# Nanobody substitutions against a Thiomicrospira STAS domain-containing protein

Target sequence: MSSVSAKLNGDCLELAVDGVFDIELYHDFNNAYKDYLGKANHYIIDFDRTDRIDSAALGLMLLMRQKVGTESKAIKLINANEKVKRSLDTAQFGKLFDMDA

Starting nanobody, numbered sequentially along the chain: DVQLVESGGGLVQAGGSLGLSCAASGTISSKGLMGWYRQAPGKQREMVATSITARLAVYADSAKGRFTISRDNAKNTVYLQMNSLKPEDTAVYYCNYLPDGSDGEVEAYWGQGTQVTVSS

The two are predicted to dock like this:
């Protein structure tokens, strides 16, 4: 079963997506960060345990970015496997998110 | 295979409105993303609006409140209604489609672009 968890570490909110990231996680993903808007200064989405991502999930990331603020790359993406990274690259998320290797 | 054809671009005075449409040929998924990007001369292509579902969309800050994206899945068409246009909105507007990708392989399809010119 796929899930989203969140942990605040200092002023950085760390989200971990476990399993398949698709539209079924809309509520869990939104709920993971919504109460920290204006409180966290940095966000991480950790894909270490993420098997795959679809286009709807890319859309949910864009929605998060819109709510967090777009002035800087406040959201960092880490630990994506090769399949997830190709999807992020295809969507050109390096222009919108911090995708440090 | 999917082909995207934009239409509706043209010349308009500041404060005016334009509606863009993008028709997709081939099979498209209602679960895919459809959106509009734009590129002004000498600038990088930037996202303007993305339709996530029929009822859920995101917008660039520059478009919020003035532009509305909508989609008609029965016609395989996405629309961008642009109101209160400003000279800064002058750009080539591109339609974008990312299929469902449920197998974990997301692809990207782009249209040829349609010119929007806003005169002061």
């Amino acid at each position: 079963m796929s899930s989203v968890s969140a942990k605040l570490n200092g002023d950085c909110l760390e989200l971990a997506v476990d399993g398949v990231f698709d539209i079924e996680l809309y509520h869990d993903f939104n709920n993971a960060y919504k109460d920290y808007l204006g409180k966290a200064n940095h966000y991480i989405i950790d894909f270490d345990r993420t098997d795959r991502i679809d286009s709807a999930a890319l859309g949910l990331m864009l929605l998060m970015r819109q709510k967090v603020g777009t002035e800087s790359k406040a959201i960092k993406l880490i630990n994506a496997n090769e399949k997830v990274k190709r999807s992020l690259d295809t969507a050109q998320f390096g222009k919108l998110f911090d995708m440090d290797a | 295979d999917v082909q995207l054809v934009e239409s509706g671009g043209g010349l308009v005075q500041a404060g005016g409105s334009l509606g863009l449409s993008c028709a997709a040929s081939g099979t498209i998924s209602s679960k895919g993303l459809m959106g509009w990007y734009r590129q002004a001369p000498g600038k990088q292509r930037e996202m303007v609006a993305t339709s996530i579902t029929a009822r859920l969309a995101v917008y660039a800050d520059s478009a919020k409140g003035r532009f509305t994206i909508s989609r008609d899945n029965a016609k395989n068409t996405v629309y961008l209604q642009m109101n209160s246009l400003k000279p800064e909105d002058t750009a080539v507007y591109y339609c974008n489609y990312l299929p469902d990708g449920s197998d974990g392989e997301v692809e990207a399809y782009w249209g040829q672009g349609t010119q929007v010119t806003v005169s002061s």

All structures and effects here come from computation, not experiment.

## T50F, G104S and V106L

Q: In the model, do T50F, G104S and V106L together tighten or loosen the complex?

A: They loosen it greatly. In the starting nanobody, Thr50 packs against target Leu62, the backbones of Gly104 and Val106 hydrogen-bond to target Ser87, and Val106 rests on target Asp54, Leu58 and Ser87. The mutant cannot be placed reliably on the target. Crowding is plausible, since every residue grows, but no single substitution can be blamed. The starting design remains the baseline.

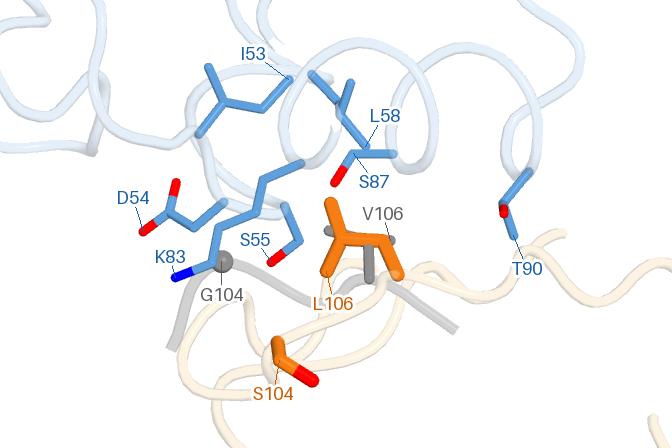
V106L and G104S near target Asp54, Leu58 and Ser87, with old side chains gray, new ones orange and target residues blue. In every panel, a dashed line is a polar contact in that particular model; the discussion ignores those that don't recur across predictions.

## P99H

Q: Does P99H gain or lose predicted affinity?

A: It gains a great deal and becomes the baseline. In CDR3, Pro99 made a backbone hydrogen bond to target Ser55, whereas His99 has no stable contact. Its neighbours change too: the binder's Leu98 and Asp100 give up backbone bonds to that serine, the Lys31 backbone gains one, and the Asp100 side chain now bonds to both its backbone and its hydroxyl. Removing proline's rigid ring probably lets the loop settle into a better arrangement.

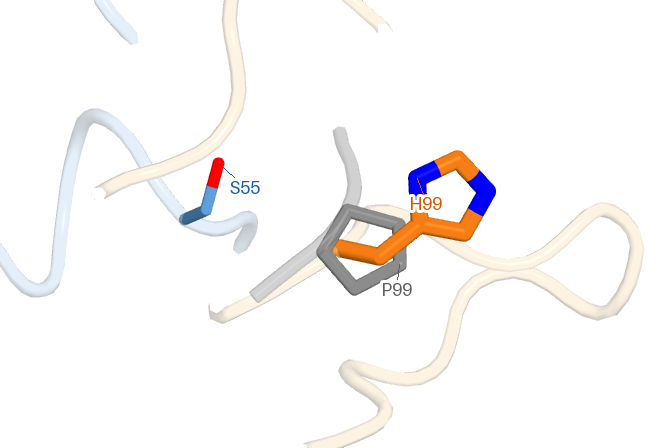
P99H beside target Ser55.

## K31R, L56T and D103E

Q: Would K31R, L56T and D103E together be predicted to mature affinity?

A: No, it stays about flat, and the baseline stands. Binder residues 31 and 103 keep their bonds to target Ser55 and Lys83, as expected for contacts made through the backbone. Thr56 touches target Leu63 just as leucine did. The binder's Ile52 adds a contact with target Leu62, without evident benefit.

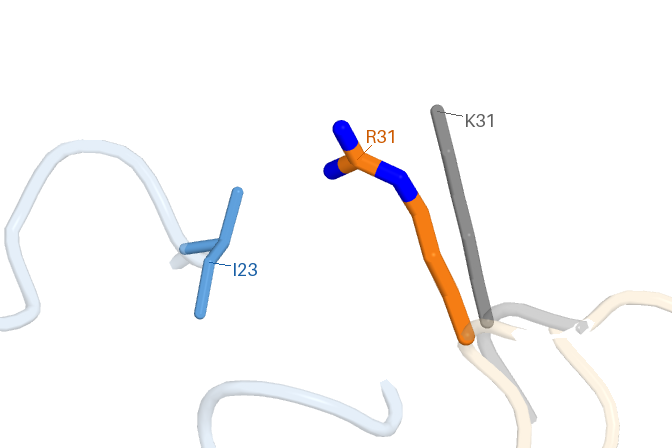
K31R with target Ile23.

## I52L, H99G and V106I

Q: Is combining I52L, H99G and V106I a gain or a loss for predicted binding?

A: Seemingly a gain, and all three pass into the baseline. Leu52 lies against target Gly59 as isoleucine did, and Gly99 only grazes target Ser55. Ile106 loses valine's backbone bond to target Ser87 but extends its packing from target Asp54, Leu58 and Ser87 to Ser55 and Thr90. Its extra carbon may fill this site better, though the credit cannot be divided among the three.

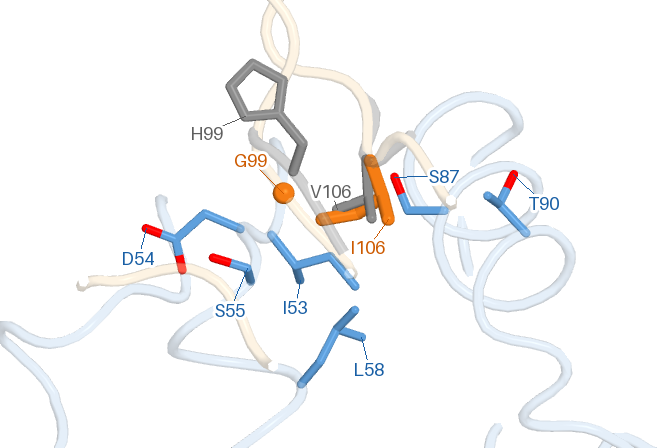
V106I and H99G with target Asp54, Ser55, Leu58, Ser87 and Thr90.

## R55S

Q: Does R55S compromise binding in the model?

A: No, predicted binding is intact, and the baseline is retained. Neither arginine nor serine at this CDR2 position holds a contact with the target, which probably explains why the lost charge matters so little.

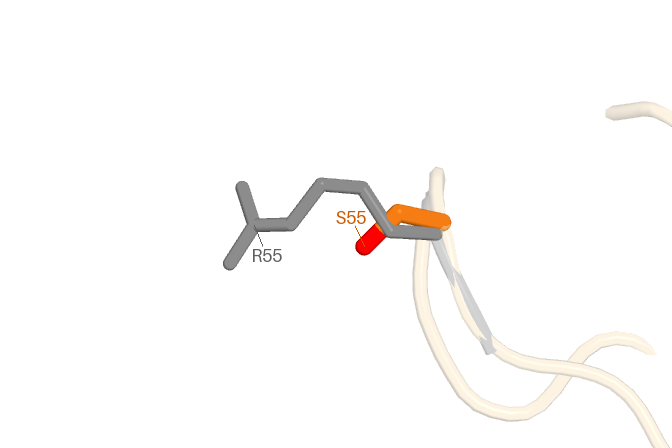
R55S, with no target residue close enough to draw.

## T53D, S102Y and A108S

Q: Do T53D, S102Y and A108S tighten or loosen the modelled complex?

A: Neither, so none is kept. Binder positions 53 and 102 have no lasting target contact before or after, and residue 108 merely brushes target Thr90 either way. The binder's Glu105 stops packing against target Lys83, at no apparent cost.

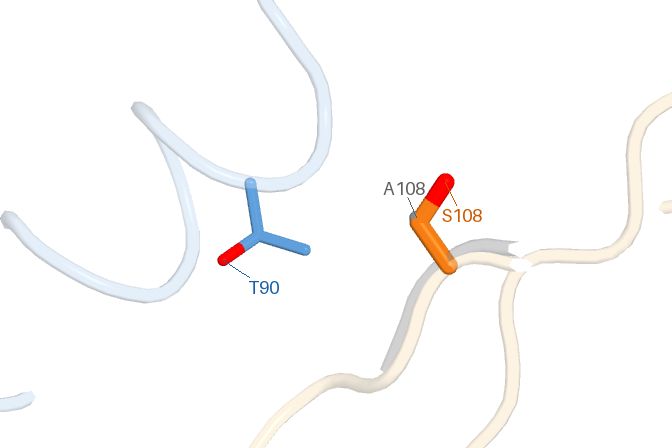
A108S beside target Thr90.

## S102Y

Q: On its own, does S102Y gain or lose predicted affinity?

A: Neither; affinity is conserved in the model, and Ser102 stays. An aromatic ring can bury much surface, but this tyrosine, like the serine, finds no steady partner on the target.

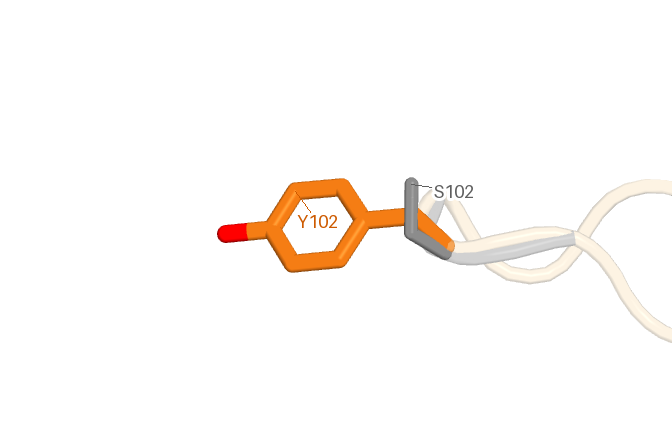
S102Y, with no target residue near enough to show.

## L56I, L98M and E105Q

Q: Would L56I, L98M and E105Q together count as affinity-maturing in the model?

A: No, they erode predicted affinity and are dropped. Residue 56 trades a light touch on target Leu63 for packing against target Tyr26, while Met98 keeps leucine's contact with target Ala91. Glu105 packed on target Lys83 and formed a salt bridge with target Arg86. Neutral Gln105 instead packs on Arg86 and hydrogen-bonds to it, Ser87 and the Lys83 backbone. Losing the charge pair is a plausible cause, but the other substitutions may contribute.

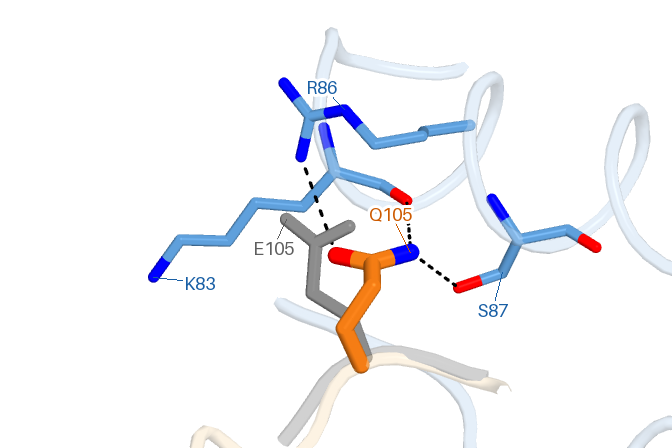
E105Q with target Lys83, Arg86 and Ser87.

## T53D

Q: Is T53D alone a gain or a loss for predicted binding?

A: Seemingly a wash, so Thr53 remains. Neither side chain engages the target consistently, and the added negative charge appears to have nothing to pair with.

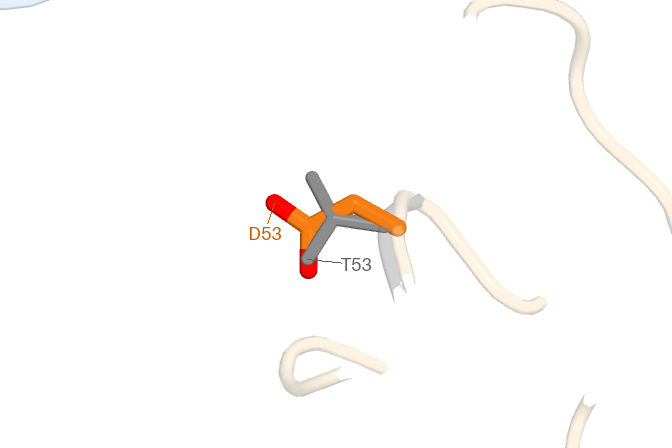
T53D, with no target residue within drawing range.

## D100I

Q: Does D100I compromise predicted binding?

A: Yes, severely, and it is discarded. The binder's Asp100 sits near the like-charged target Asp54, but it packs against that residue and target Ser55, and hydrogen-bonds to the serine's backbone and hydroxyl. Isoleucine keeps only the Asp54 packing, and binder Glu105 also loses its packing on target Lys83. The hydrogen bonds appear to be worth much more than relief from repulsion.

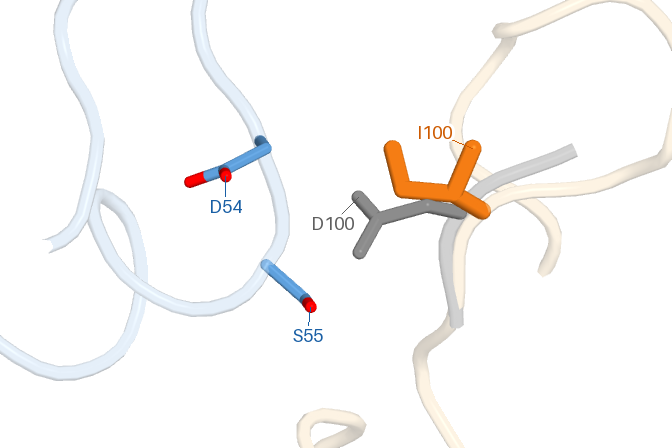
D100I with target Asp54 and Ser55.

## D100H

Q: In the model, does D100H tighten or loosen the complex?

A: It loosens it, though less than isoleucine does, and Asp100 stays. Histidine packs on target Asp54 and preserves the bond to the backbone of target Ser55, but loses the hydroxyl bond and the packing on that serine. Binder Glu105 again stops packing on target Lys83. The order of aspartate, histidine and isoleucine suggests that the more completely this position engages the serine, the better.

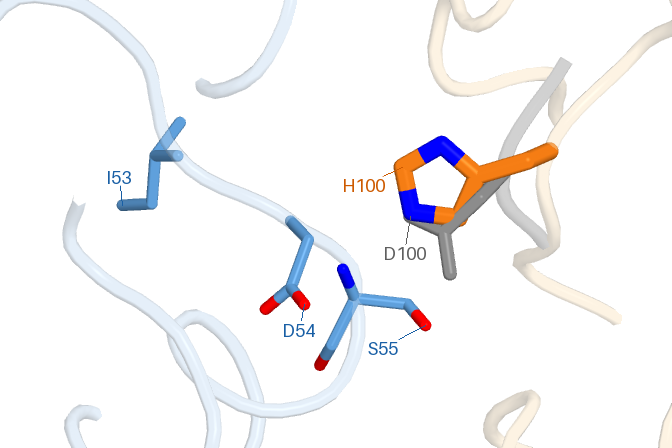
D100H with target Ile53, Asp54 and Ser55.

## G99F

Q: Does G99F gain or lose predicted affinity?

A: It loses affinity in the model, so Gly99 is kept. Phenylalanine skims target Ser55 just as glycine does. Elsewhere, binder Lys31 loses its backbone bond to that serine, and framework Asp61 loses its bond to target Thr70. The ring may shift how the nanobody sits, although histidine worked well here earlier, so size alone is an incomplete explanation.

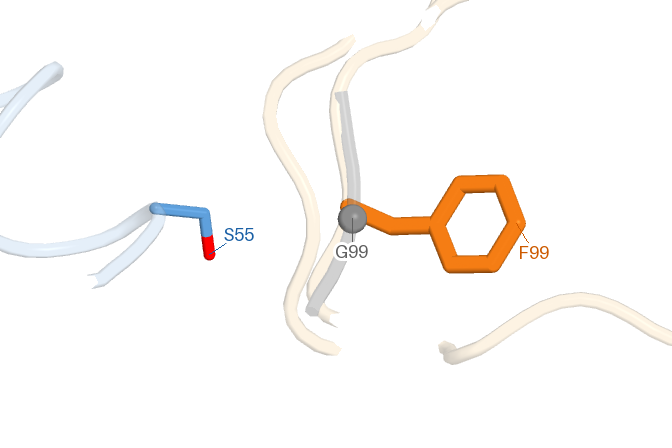
G99F beside target Ser55.

## L52K

Q: Would L52K be predicted to mature affinity?

A: No, it erodes it, and Leu52 remains. Leucine covers target Gly59, while lysine makes no dependable contact. Glycine leaves an exposed patch of helix that probably suits a branched hydrophobic partner, such as leucine or isoleucine, better than a flexible, charged one.

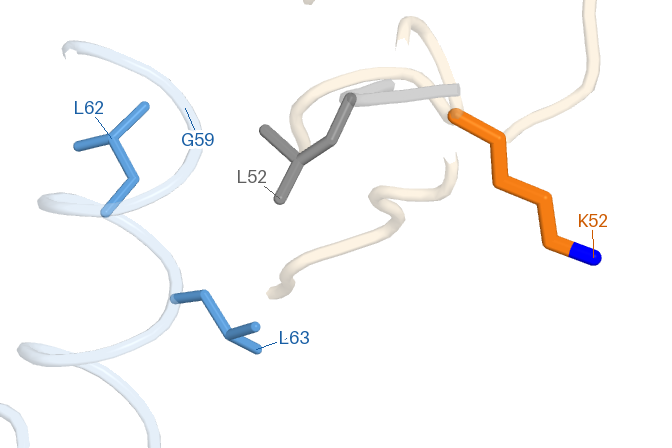
L52K near target Gly59, Leu62 and Leu63.

## G104E

Q: Is G104E a gain or a loss for modelled binding?

A: Seemingly neither, and the baseline keeps Gly104. Glycine lightly touches target Ile53 and Lys83. Glutamate packs against target Arg52 and forms salt bridges with both Arg52 and Lys83. These new contacts do not explain the flat result; perhaps the cost of shedding water and ordering long side chains cancels their benefit.

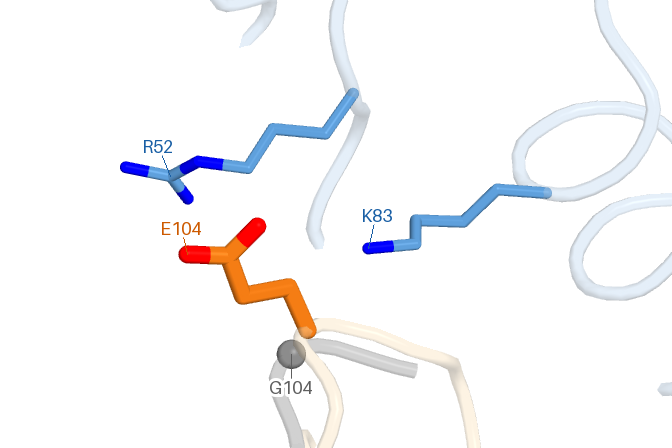
G104E with target Arg52 and Lys83.

## V58S

Q: Is V58S expected to compromise binding?

A: Yes, predicted binding weakens, and Val58 stays. Valine nestles against target Leu62, Leu63 and Gln66. Serine hydrogen-bonds to Gln66 and the Leu62 backbone, but packs only against Leu62. On this largely nonpolar helix face, the new bonds apparently cannot repay the lost hydrophobic contact.

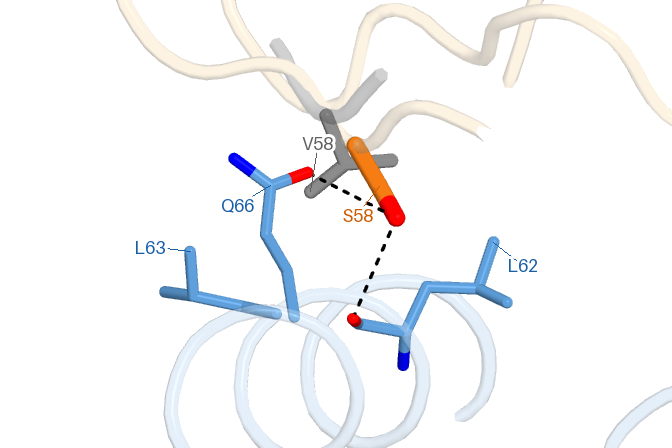
V58S with target Leu62, Leu63 and Gln66.

## T50V

Q: Does T50V tighten or loosen the computed complex?

A: Neither, and Thr50 is retained. Valine has nearly the shape of threonine and packs against target Leu62 in the same way, suggesting that fit matters more here than the hydroxyl.

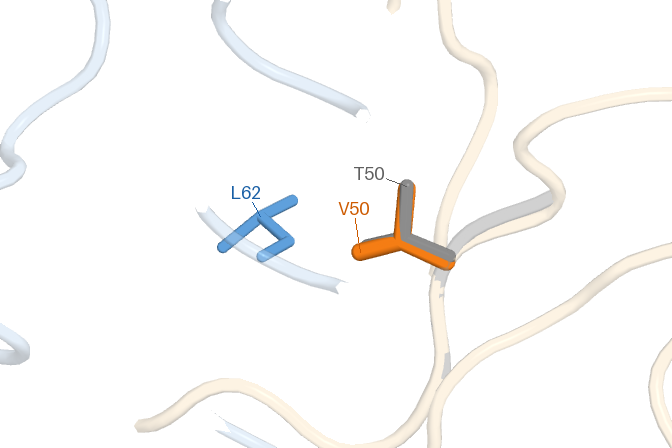
T50V beside target Leu62.

## What this target wants from a binder

The best design overall is: DVQLVESGGGLVQAGGSLGLSCAASGTISSKGLMGWYRQAPGKQREMVATSLTARLAVYADSAKGRFTISRDNAKNTVYLQMNSLKPEDTAVYYCNYLGDGSDGEIEAYWGQGTQVTVSS

It differs from the start by I52L, P99G and V106I, is predicted to bind far better, and has a confidently modelled interface.

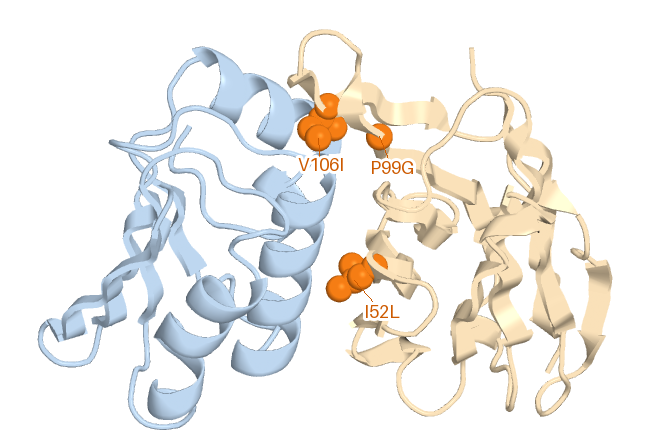
The whole final complex, with the target pale blue, the binder pale orange and side chains that differ from the start as orange spheres.

Around target Ser55, the predictions favor Asp100, whose side chain makes hydrogen bonds to the serine, supported by the Lys31 backbone. Neighbouring position 99 seems to act through loop shape, with glycine in the best design.

Along the target helix from Leu58 to Gln66, the models favor hydrophobic cover from binder Leu33, Leu52 and Val58, with a small branched residue at 50. On the helix from Lys83 to Ala91, the best design uses Leu98 against Ala91, Ile106 spanning from Ser87 and Thr90 across to Leu58, and acidic Glu105 paired with Arg86. None of these three is tested alone.

The predictions argue against proline or phenylalanine at binder position 99, isoleucine or histidine at 100, lysine at 52, serine at 58, and enlarging 50, 104 and 106 together as in the first mutant. The substitutions tried at binder positions 53, 55 and 102, which lack steady contacts, bring no predicted benefit, and neither do the extra salt bridges from position 104.